# Side-chain swaps at the interface of a minibinder and a monooxygenase

An arginine on a helix of the target, a monooxygenase, meets both of the helices that a 93-residue minibinder lays against it. Around this arginine is a mostly helical surface of mixed charged and nonpolar side chains. All structures and binding effects described here are computed predictions, not experimental measurements.

Target sequence: MYGLTVRWSLADAPADVEEQLRNYVHDTSLARFTGMPGLRFKTWRMRPGEWFEGTYVFATARARDDFAADFAAKAADSPGSRIIGAPPAHQETFEVVAVAEGGEGFSAGPGPALAPSDDHEH

Starting binder sequence: GLRTPEEAEEDLRRALRALLGLRDLARYDGLSAEELAQIVENMRPHLGEHAFQIAKRVYEEVGDIAAVSDEELERLAERAAERVAEEERRRQQ

The two are predicted to dock like this:
């Protein structure tokens, strides 16, 4: 399978960027990628204050390369870049050697609702 | 059953955020009309039925979401929310 990852730095982002990104993902971006031809799945991942990332797994190299080229051409104007106030820090392709579905299965949709302070280990 | 005022406000807010995000995609990601229409249909499982119906009605009313101002989009969403609420009340009678 064919992987793509796109990462933004959050270091210089607006103070409310994490909430804005969660809203954008939950309200718009999930719908955009749900059922997308050529895509196996996408995860949106974040470490608050540090980085936000989209990771894609495509079924074919053509689907990945077409998406990656189109994204790269438009990246600075993407909704994610506008919310963060910066273009992606990097974009890379990789080989997906395997995917295993664990005993809990896949659960499409938004991650757990806001867990405001219990994930802060400082 | 009928939505509480708090639930209706959340439905409206969620639908409006989804529409603003869709407009940004239309303006900046260069999505086709076919791609945008498919994204709207894909909102249903993620927004919930009431917020989805608000978003879909607004999308169907506008000819080009990229051209719609923030103020107009908000007004259309509020009107659609009222229509969705009215239809739900009639269905429960």
């Amino acid at each position: 399978m064919y992987g793509l990852t796109v990462r933004w730095s959050l270091a210089d982002a607006p103070a409310d960027v994490e909430e804005q990104l969660r809203n954008y993902v939950h309200d718009t971006s999930l719908a955009r990628f749900t059922g997308m031809p050529g895509l196996r799945f996408k995860t949106w991942r974040m470490r608050p204050g540090e980085w936000f990332e989209g990771t894609y797994v495509f079924a074919t190299a053509r689907a990945r390369d077409d998406f990656a080229a189109d994204f790269a051409a438009k990246a600075a104007d993407s909704p994610g870049s506008r919310i963060i106030g910066a273009p992606p820090a990097h974009q890379e392709t990789f080989e997906v050697v395997a995917v295993a579905e664990g005993g809990e299965g896949f659960s499409a949709g938004p991650g757990p609702a806001l867990a405001p302070s219990d994930d802060h280990e400082h | 059953g009928l939505r509480t005022p708090e639930e209706a406000e959340e439905d409206l807010r969620r639908a409006l955020r989804a529409l603003l995000g869709l407009r940004d995609l239309a303006r900046y990601d260069g999505l086709s009309a076919e791609e945008l229409a498919q994204i709207v249909e894909n909102m249903r499982p993620h927004l919930g039925e009431h917020a989805f119906q608000i978003a879909k009605r607004v999308y169907e009313e506008v000819g080009d979401i990229a051209a719609v101002s923030d103020e107009e989009l908000e007004r259309l969403a509020e009107r659609a929310a009222e229509r969705v609420a009215e239809e739900e009340r009639r269905r429960q009678q």

On the binder's first helix, Arg17 forms a salt bridge with target Asp27, Leu25 rests on target Thr28 and Arg32, Tyr28 reaches target Asp77 and Arg82, and Asp29 pairs with target Arg32. On its second helix, Ile39, Asn42, Met43 and His46 surround target Ala31. Each variant is made from the best design so far and compared with it, and all swaps are in the binder.

## The patches around target Ala31 and Asp77

H46W replaces the second-helix histidine that lies against target Leu30 and Ala31. The swap is predicted to boost binding and is carried forward. Tryptophan keeps both contacts, hydrogen-bonds to target Thr34 and extends to target Ala108, Gly109 and Pro110. Its larger ring probably helps by spanning the space between the target's helix and this neighboring loop.

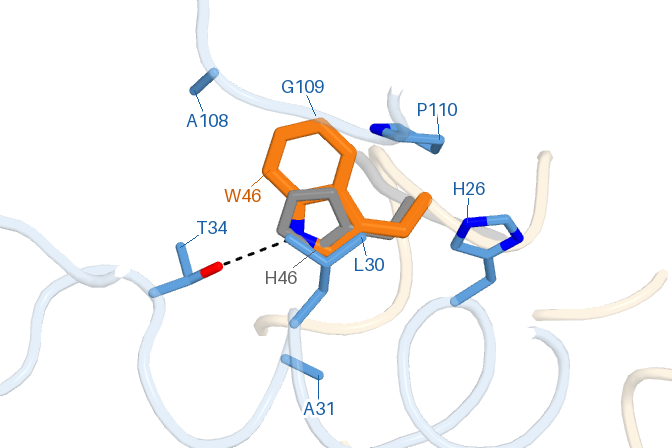
H46W is shown with the old side chain in gray, the new one in orange and target residues, including Leu30, Ala31, Thr34 and Gly109, in blue. These views use one predicted model apiece and draw its polar contacts as dashes; the discussion ignores those that don't recur across predictions.

On the first helix, Y28Q puts glutamine in place of the tyrosine that contacts target Asp77 and Arg82. This variant is a poorer predicted binder, and tyrosine stays. Glutamine only grazes target Lys74, Asp77, Ser78, Pro79 and Arg82, which suggests that a flexible amide cannot supply the packing surface of a ring.

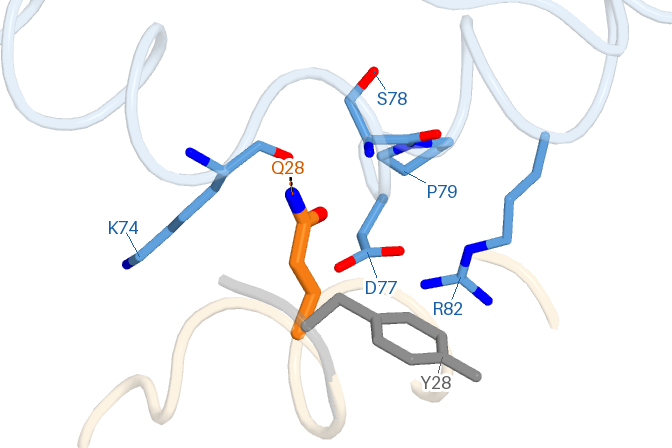
Y28Q is shown beside target Lys74, Asp77, Ser78, Pro79 and Arg82.

W46Y exchanges the tryptophan, which stretches from target Leu30, Ala31 and Thr34 to the Gly109 loop, for tyrosine. The variant scores above the best design so far and takes its place. Tyrosine retains target Leu30, Ala31, Gly109 and the Thr34 hydrogen bond, but gives up Ala108 and Pro110. The phenol may fit more comfortably, although the contacts alone do not explain the gain.

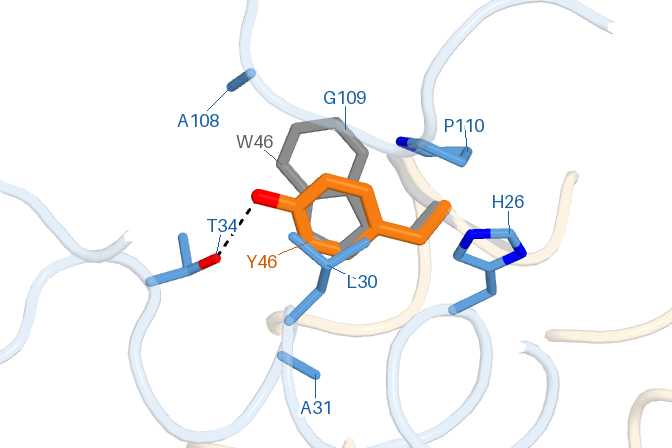
W46Y is shown with target Leu30, Ala31, Thr34 and the stretch from Ala108 to Pro110.

D29P/Y46S alters both helices, replacing the aspartate paired with target Arg32 and the tyrosine bonded to target Thr34. It is predicted to bind much more weakly and is dropped. Binder Pro29 contacts target Lys74, with a backbone hydrogen bond but no salt bridge. Binder Ser46 merely brushes target His26, and binder Ala18 loses its packing against target Asp27. The missing ring, the missing charge or helix strain from proline could each contribute.

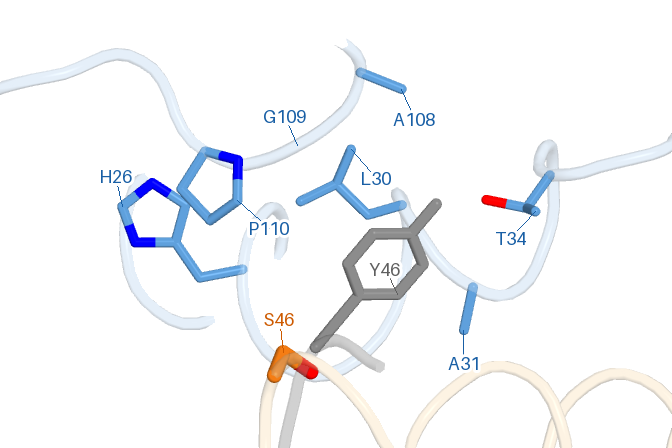
The Y46S swap is shown with target His26, Leu30, Ala31, Thr34 and Gly109.

Y28R/Y46F changes two tyrosines, the first now resting on target Asp77 and the second on target Leu30, Ala31 and Gly109, with its bond to Thr34. By the model, the variant is far less likely to bind, so both tyrosines remain. Binder Arg28 forms a salt bridge with target Asp77 but presses against the like-charged target Arg82. Binder Phe46 keeps the ring's packing and lacks the hydrogen bond. Charge repulsion and the lost hydroxyl are both plausible causes.

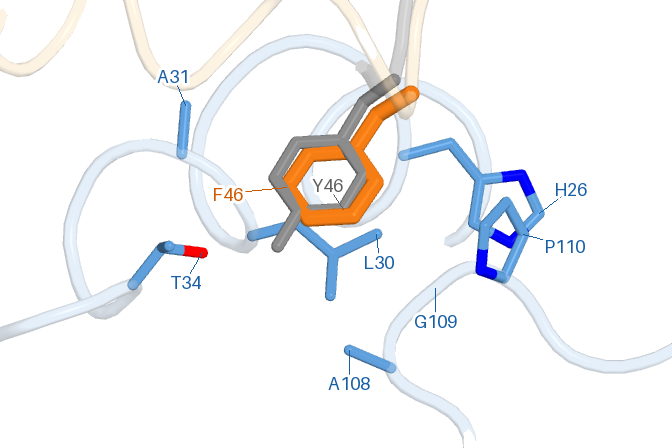
The Y46F swap is shown with target Leu30, Ala31, Thr34 and Gly109.

Y28K changes only the tyrosine on target Asp77. Predicted binding falls sharply, and the swap is discarded. Lysine lies against target Arg82, bringing two positive charges together. Loss of the ring and added repulsion probably both matter, which would fit the milder penalty for neutral glutamine.

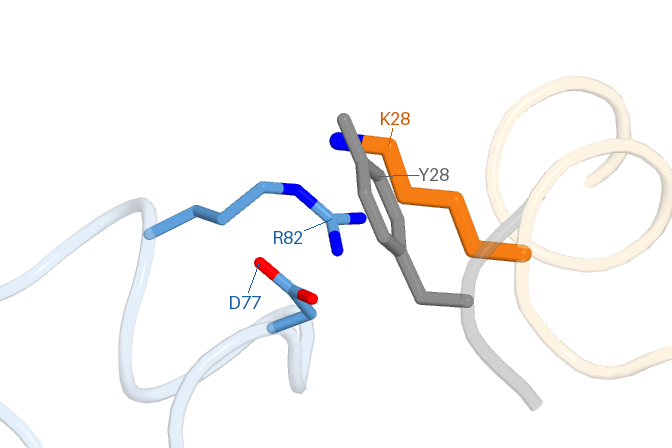
Y28K is shown next to target Asp77 and Arg82.

N42Y replaces a second-helix asparagine that touches target Ala31 and Thr34 and hydrogen-bonds to the backbone of both. The variant is predicted to bind more weakly, so asparagine is retained. Tyrosine covers the same residues and adds target Gly35, but makes neither hydrogen bond. The extra surface apparently does not repay the loss of polar bonds to the main chain.

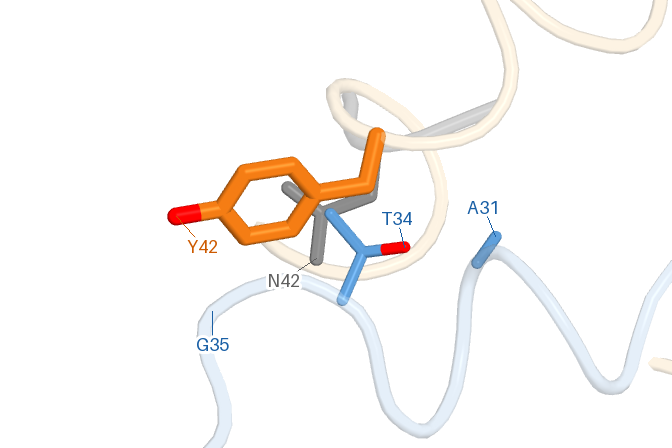
N42Y is shown with target Ala31, Thr34 and Gly35.

Y46T puts a short hydroxyl-bearing side chain where tyrosine reaches target Leu30, Ala31, Thr34 and Gly109. It scores far below the best design so far and is set aside. Threonine contacts only target Leu30, and binder Met43 comes away from target Ala31. A hydroxyl seems to be of little use here without a side chain long enough to deliver it.

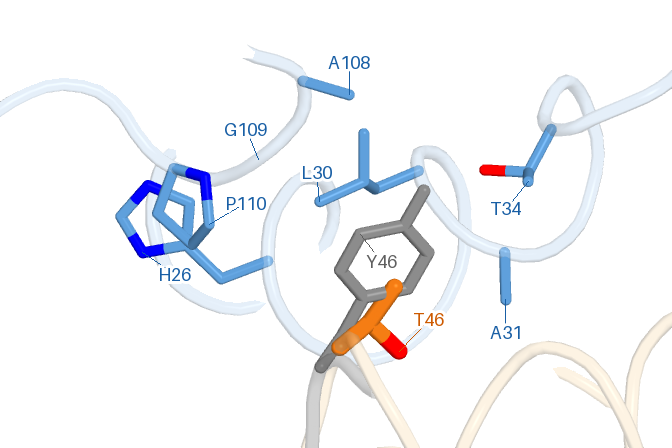
Y46T is shown with target Leu30, Ala31, Thr34 and Gly109.

## The target surface from Asn23 to Thr34

R17K/L22V makes two conservative swaps on the first helix. Binder Arg17 lies along target Asn23 and pairs with Asp27, whereas binder Leu22 hardly meets target Thr28. The pair is predicted to diminish binding greatly and is not kept. Lysine holds on to target Asn23 but loses the salt bridge, and valine remains at the margin of Thr28. Binder Ala18 leaves target Asp27, while binder Asp24 gains contact with target Arg82. Lysine's shorter reach may matter, but this variant cannot separate the two swaps.

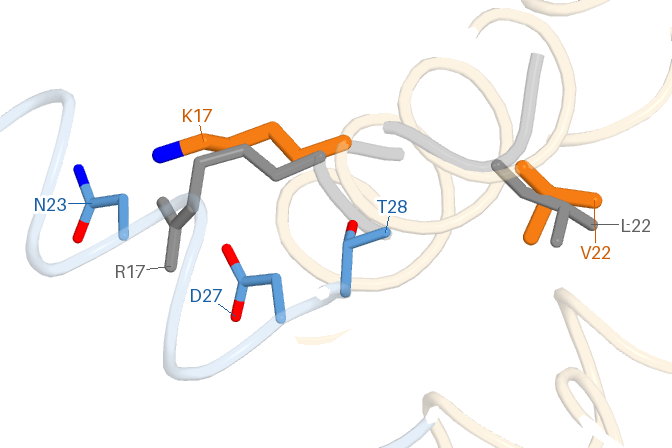
R17K/L22V is shown with target Asn23, Asp27 and Thr28.

R14L/N42H replaces a first-helix arginine that skims target Asp27, along with the asparagine bonded to the backbone of target Ala31 and Thr34. Predicted binding is essentially unchanged, and neither swap is adopted. Binder Leu14 lightly touches target His26 and Asp27, while binder His42 keeps the asparagine's packing and its Thr34 bond. Elsewhere, binder Tyr46 gains a backbone hydrogen bond with target His26, and binder Tyr28 loses target Asp77. Histidine may preserve enough of asparagine's role, or opposing effects may cancel.

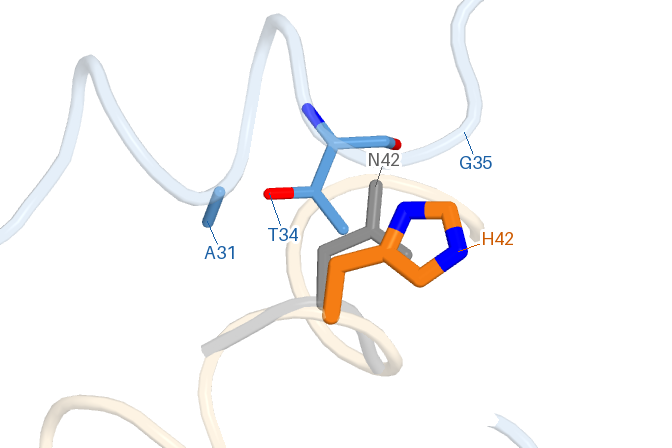
N42H is shown near target Ala31, Thr34 and Gly35, with the old binder laid onto the new pose.

R14Y/R17P removes both the arginine at the edge of target Asp27 and the one that pairs with it and touches target Asn23. The result is a far poorer predicted binder, and both arginines stay. The model cannot place this variant reliably, so no new contacts can be assigned. Proline cannot form the salt bridge and tends to disrupt helices, making it a likely cause, though the tyrosine may contribute.

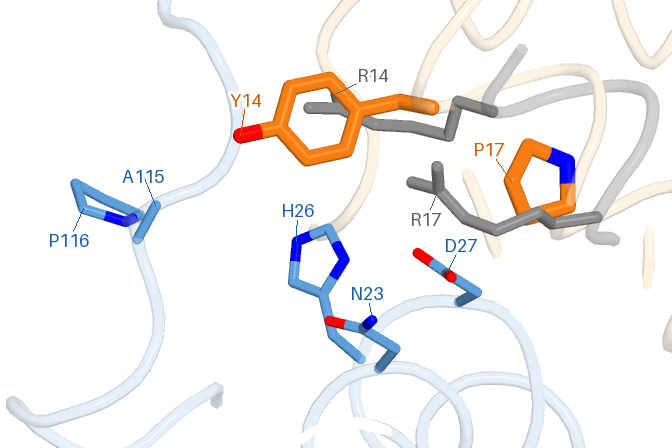
R14Y/R17P is shown with target Asn23, His26, Asp27, Ala115 and Pro116.

Y46L substitutes an aliphatic side chain for the ring that lies on target Leu30, Ala31 and Gly109 and bonds to Thr34. The model rates binding as much less likely, and tyrosine is retained. Leucine contacts target Leu30 and Ala31 but reaches neither Gly109 nor Thr34, and binder Met43 again loses target Ala31. Hydrophobicity alone thus appears insufficient, since the two favored residues here are both large aromatics with a polar group.

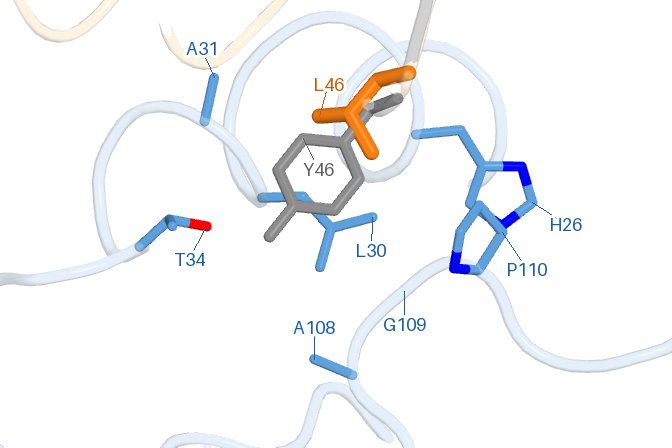
Y46L is shown with target Leu30, Ala31, Thr34 and Gly109.

## The surfaces around target Pro79 and Thr28

D24E/Y28F lengthens a first-helix aspartate that just reaches target Pro79 and removes the hydroxyl from the tyrosine on target Asp77. The variant is predicted to bind more tightly and becomes the best design so far. Binder Glu24 lies against target Pro79 and forms a salt bridge with Arg82. Binder Phe28 settles among target Phe71, Lys74, Asp77, Ser78 and Pro79. Both the charge pairing and the broader ring contact could help, and neither swap can be credited alone.

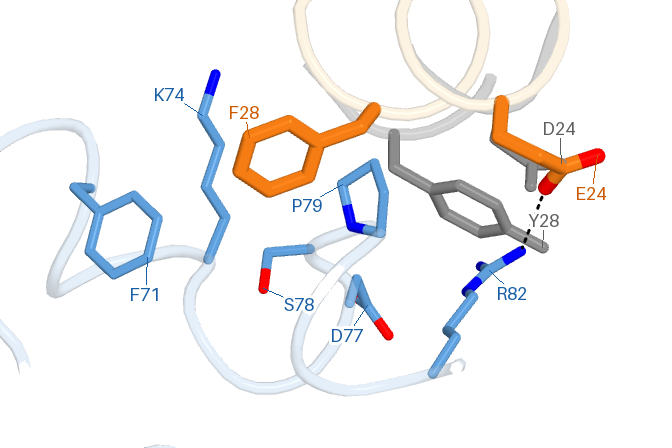
D24E/Y28F is shown with target Phe71, Lys74, Asp77, Ser78, Pro79 and Arg82.

L22V, now on its own, shortens the leucine that scarcely contacts target Thr28. It scores far below the best design so far and is rejected. Valine is just as peripheral, but binder Ala18 loses a backbone hydrogen bond that it makes with target Thr28 in the current design. The effect is probably indirect, through the shape or seating of the first helix. This swap might also suffice to explain the R17K/L22V result, leaving the cost of lysine uncertain.

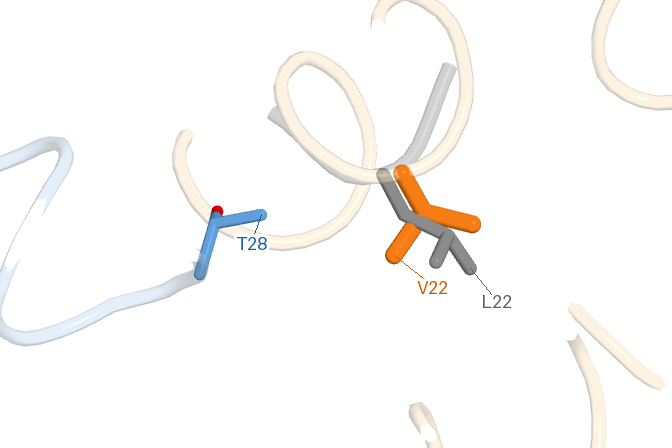
L22V is shown beside target Thr28.

L22I replaces the same leucine at the fringe of target Thr28 with its isomer. This swap is also predicted to diminish binding greatly, so leucine stays. Isoleucine makes little contact itself, while binder Ala18 loses both its packing against target Asp27 and its bond with target Thr28. Because size is unchanged, shape is the likelier cause: valine and isoleucine both branch next to the backbone, which suits a helix less well.

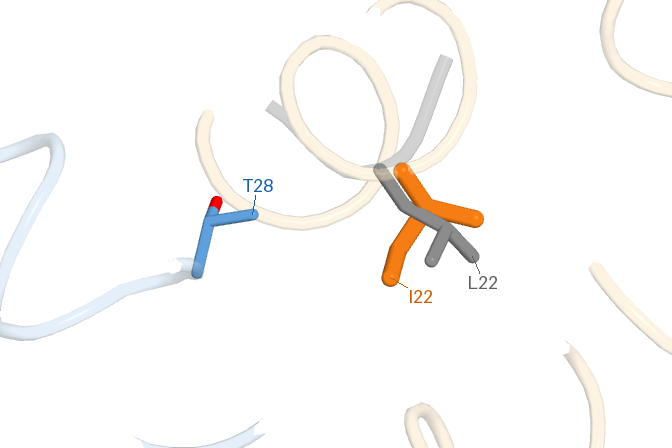
L22I is shown beside target Thr28.

## The target helix around Asp27 and Arg32

A18V/I39L enlarges the alanine that sits on target Asp27 and bonds with Thr28, and reshapes the second-helix isoleucine on target Ala31 and Arg32. Much weaker binding is predicted, and neither swap is kept. Binder Val18 still touches target Asp27 but lacks the backbone hydrogen bond, while binder Leu39 has the same partners as isoleucine. Valine's bulk may disturb a close approach between helices, although a cost from I39L cannot be excluded.

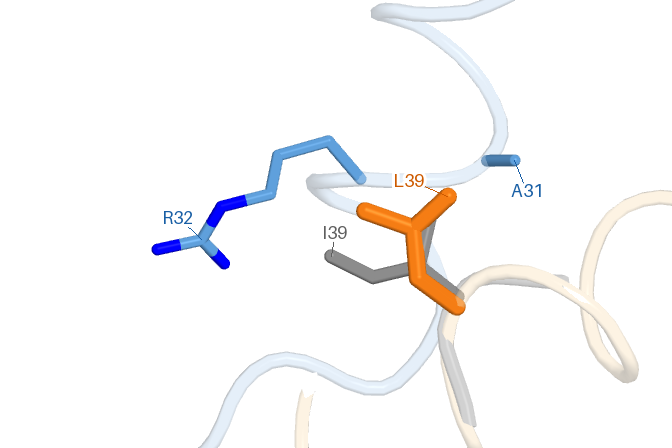
The I39L swap is shown with target Ala31 and Arg32.

L25V/P45R changes a first-helix leucine that now rests on target Arg32 and a second-helix proline with no consistent target contact. The variant is a better predicted binder, and both swaps are carried forward. Binder Val25 contacts target Tyr24 as well as Arg32, binder Arg45 brushes target Thr34 and Ala108, and binder Asp29 loses a salt bridge it had acquired with target Lys74. The gain could come from valine's fit, from relieving the helix of a proline, or from both.

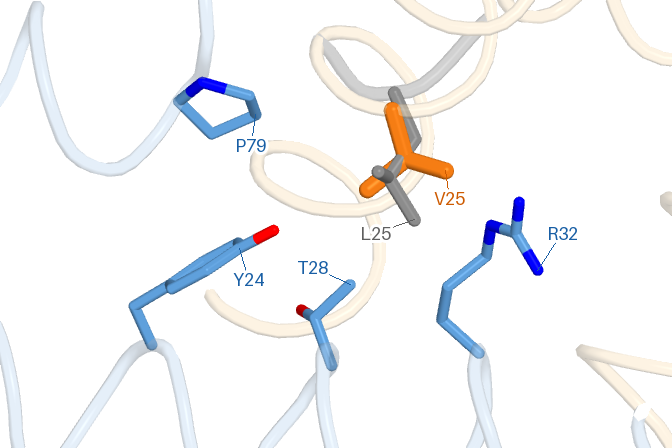
The L25V swap is shown with target Tyr24, Thr28, Arg32 and Pro79.

L47H introduces a polar ring in place of a second-helix leucine lying against target Asp27. It scores below the best design so far and is not adopted. Histidine maintains the contact and adds a hydrogen bond to the backbone of that aspartate. The contacts do not explain the decline, though partly burying a polar group may cost more than the bond returns.

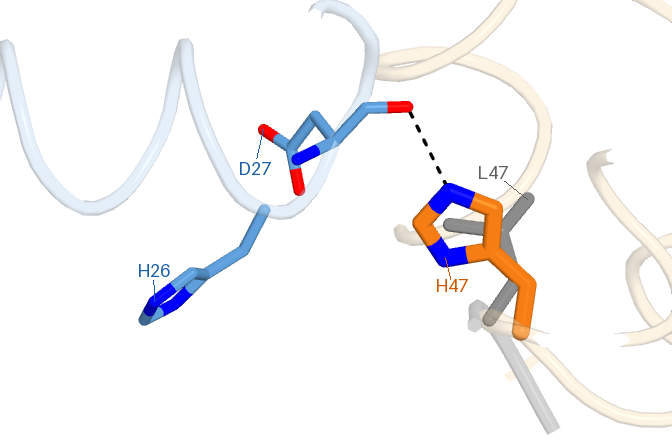
L47H is shown with target His26 and Asp27.

## The interface as a whole

The best design overall carries D24E/L25V/Y28F/P45R/H46Y and is predicted to bind far more tightly than the starting design, with a confidently modelled interface.

Final binder sequence: GLRTPEEAEEDLRRALRALLGLREVARFDGLSAEELAQIVENMRRYLGEHAFQIAKRVYEEVGDIAAVSDEELERLAERAAERVAEEERRRQQ

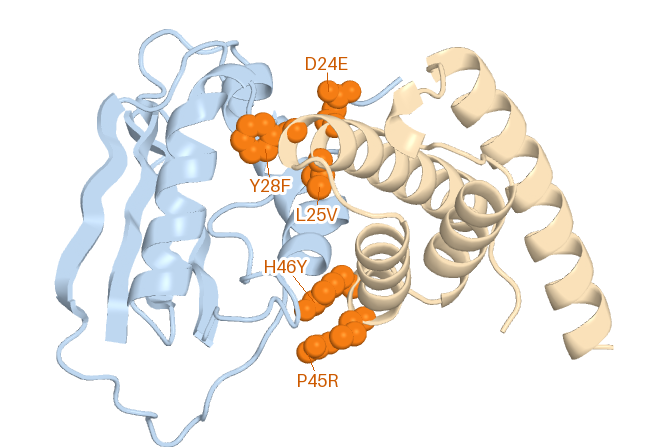
The final complex is shown with the target in pale blue, the binder in pale orange and the side chains that differ from the start as orange spheres.

The predictions favor a binder with an aromatic side chain on each of two target patches. Binder position 46 does best with tyrosine, which covers target Leu30, Ala31 and Gly109 and bonds to Thr34; short or aliphatic residues fare much worse. Binder position 28 favors a ring near target Asp77 and Pro79, with the best result from phenylalanine accompanied by a Glu24 that pairs with target Arg82. Glutamine at position 28 is disfavored, and positive charge more so.

Along the target's central helix, the favored design pairs binder Arg14 and Arg17 with target Asp27, and binder Asp29 with target Arg32. It keeps a small Ala18, nonpolar residues at binder positions 25, 39 and 47, and a side chain at position 42 that can hydrogen-bond to the target backbone. Binder Val25 and Arg45 are supported only as a pair. The predictions argue against proline at binder positions 17 and 29, though each appears only alongside another swap. They argue more directly against valine or isoleucine at position 22, where leucine matters despite making almost no contact with the target.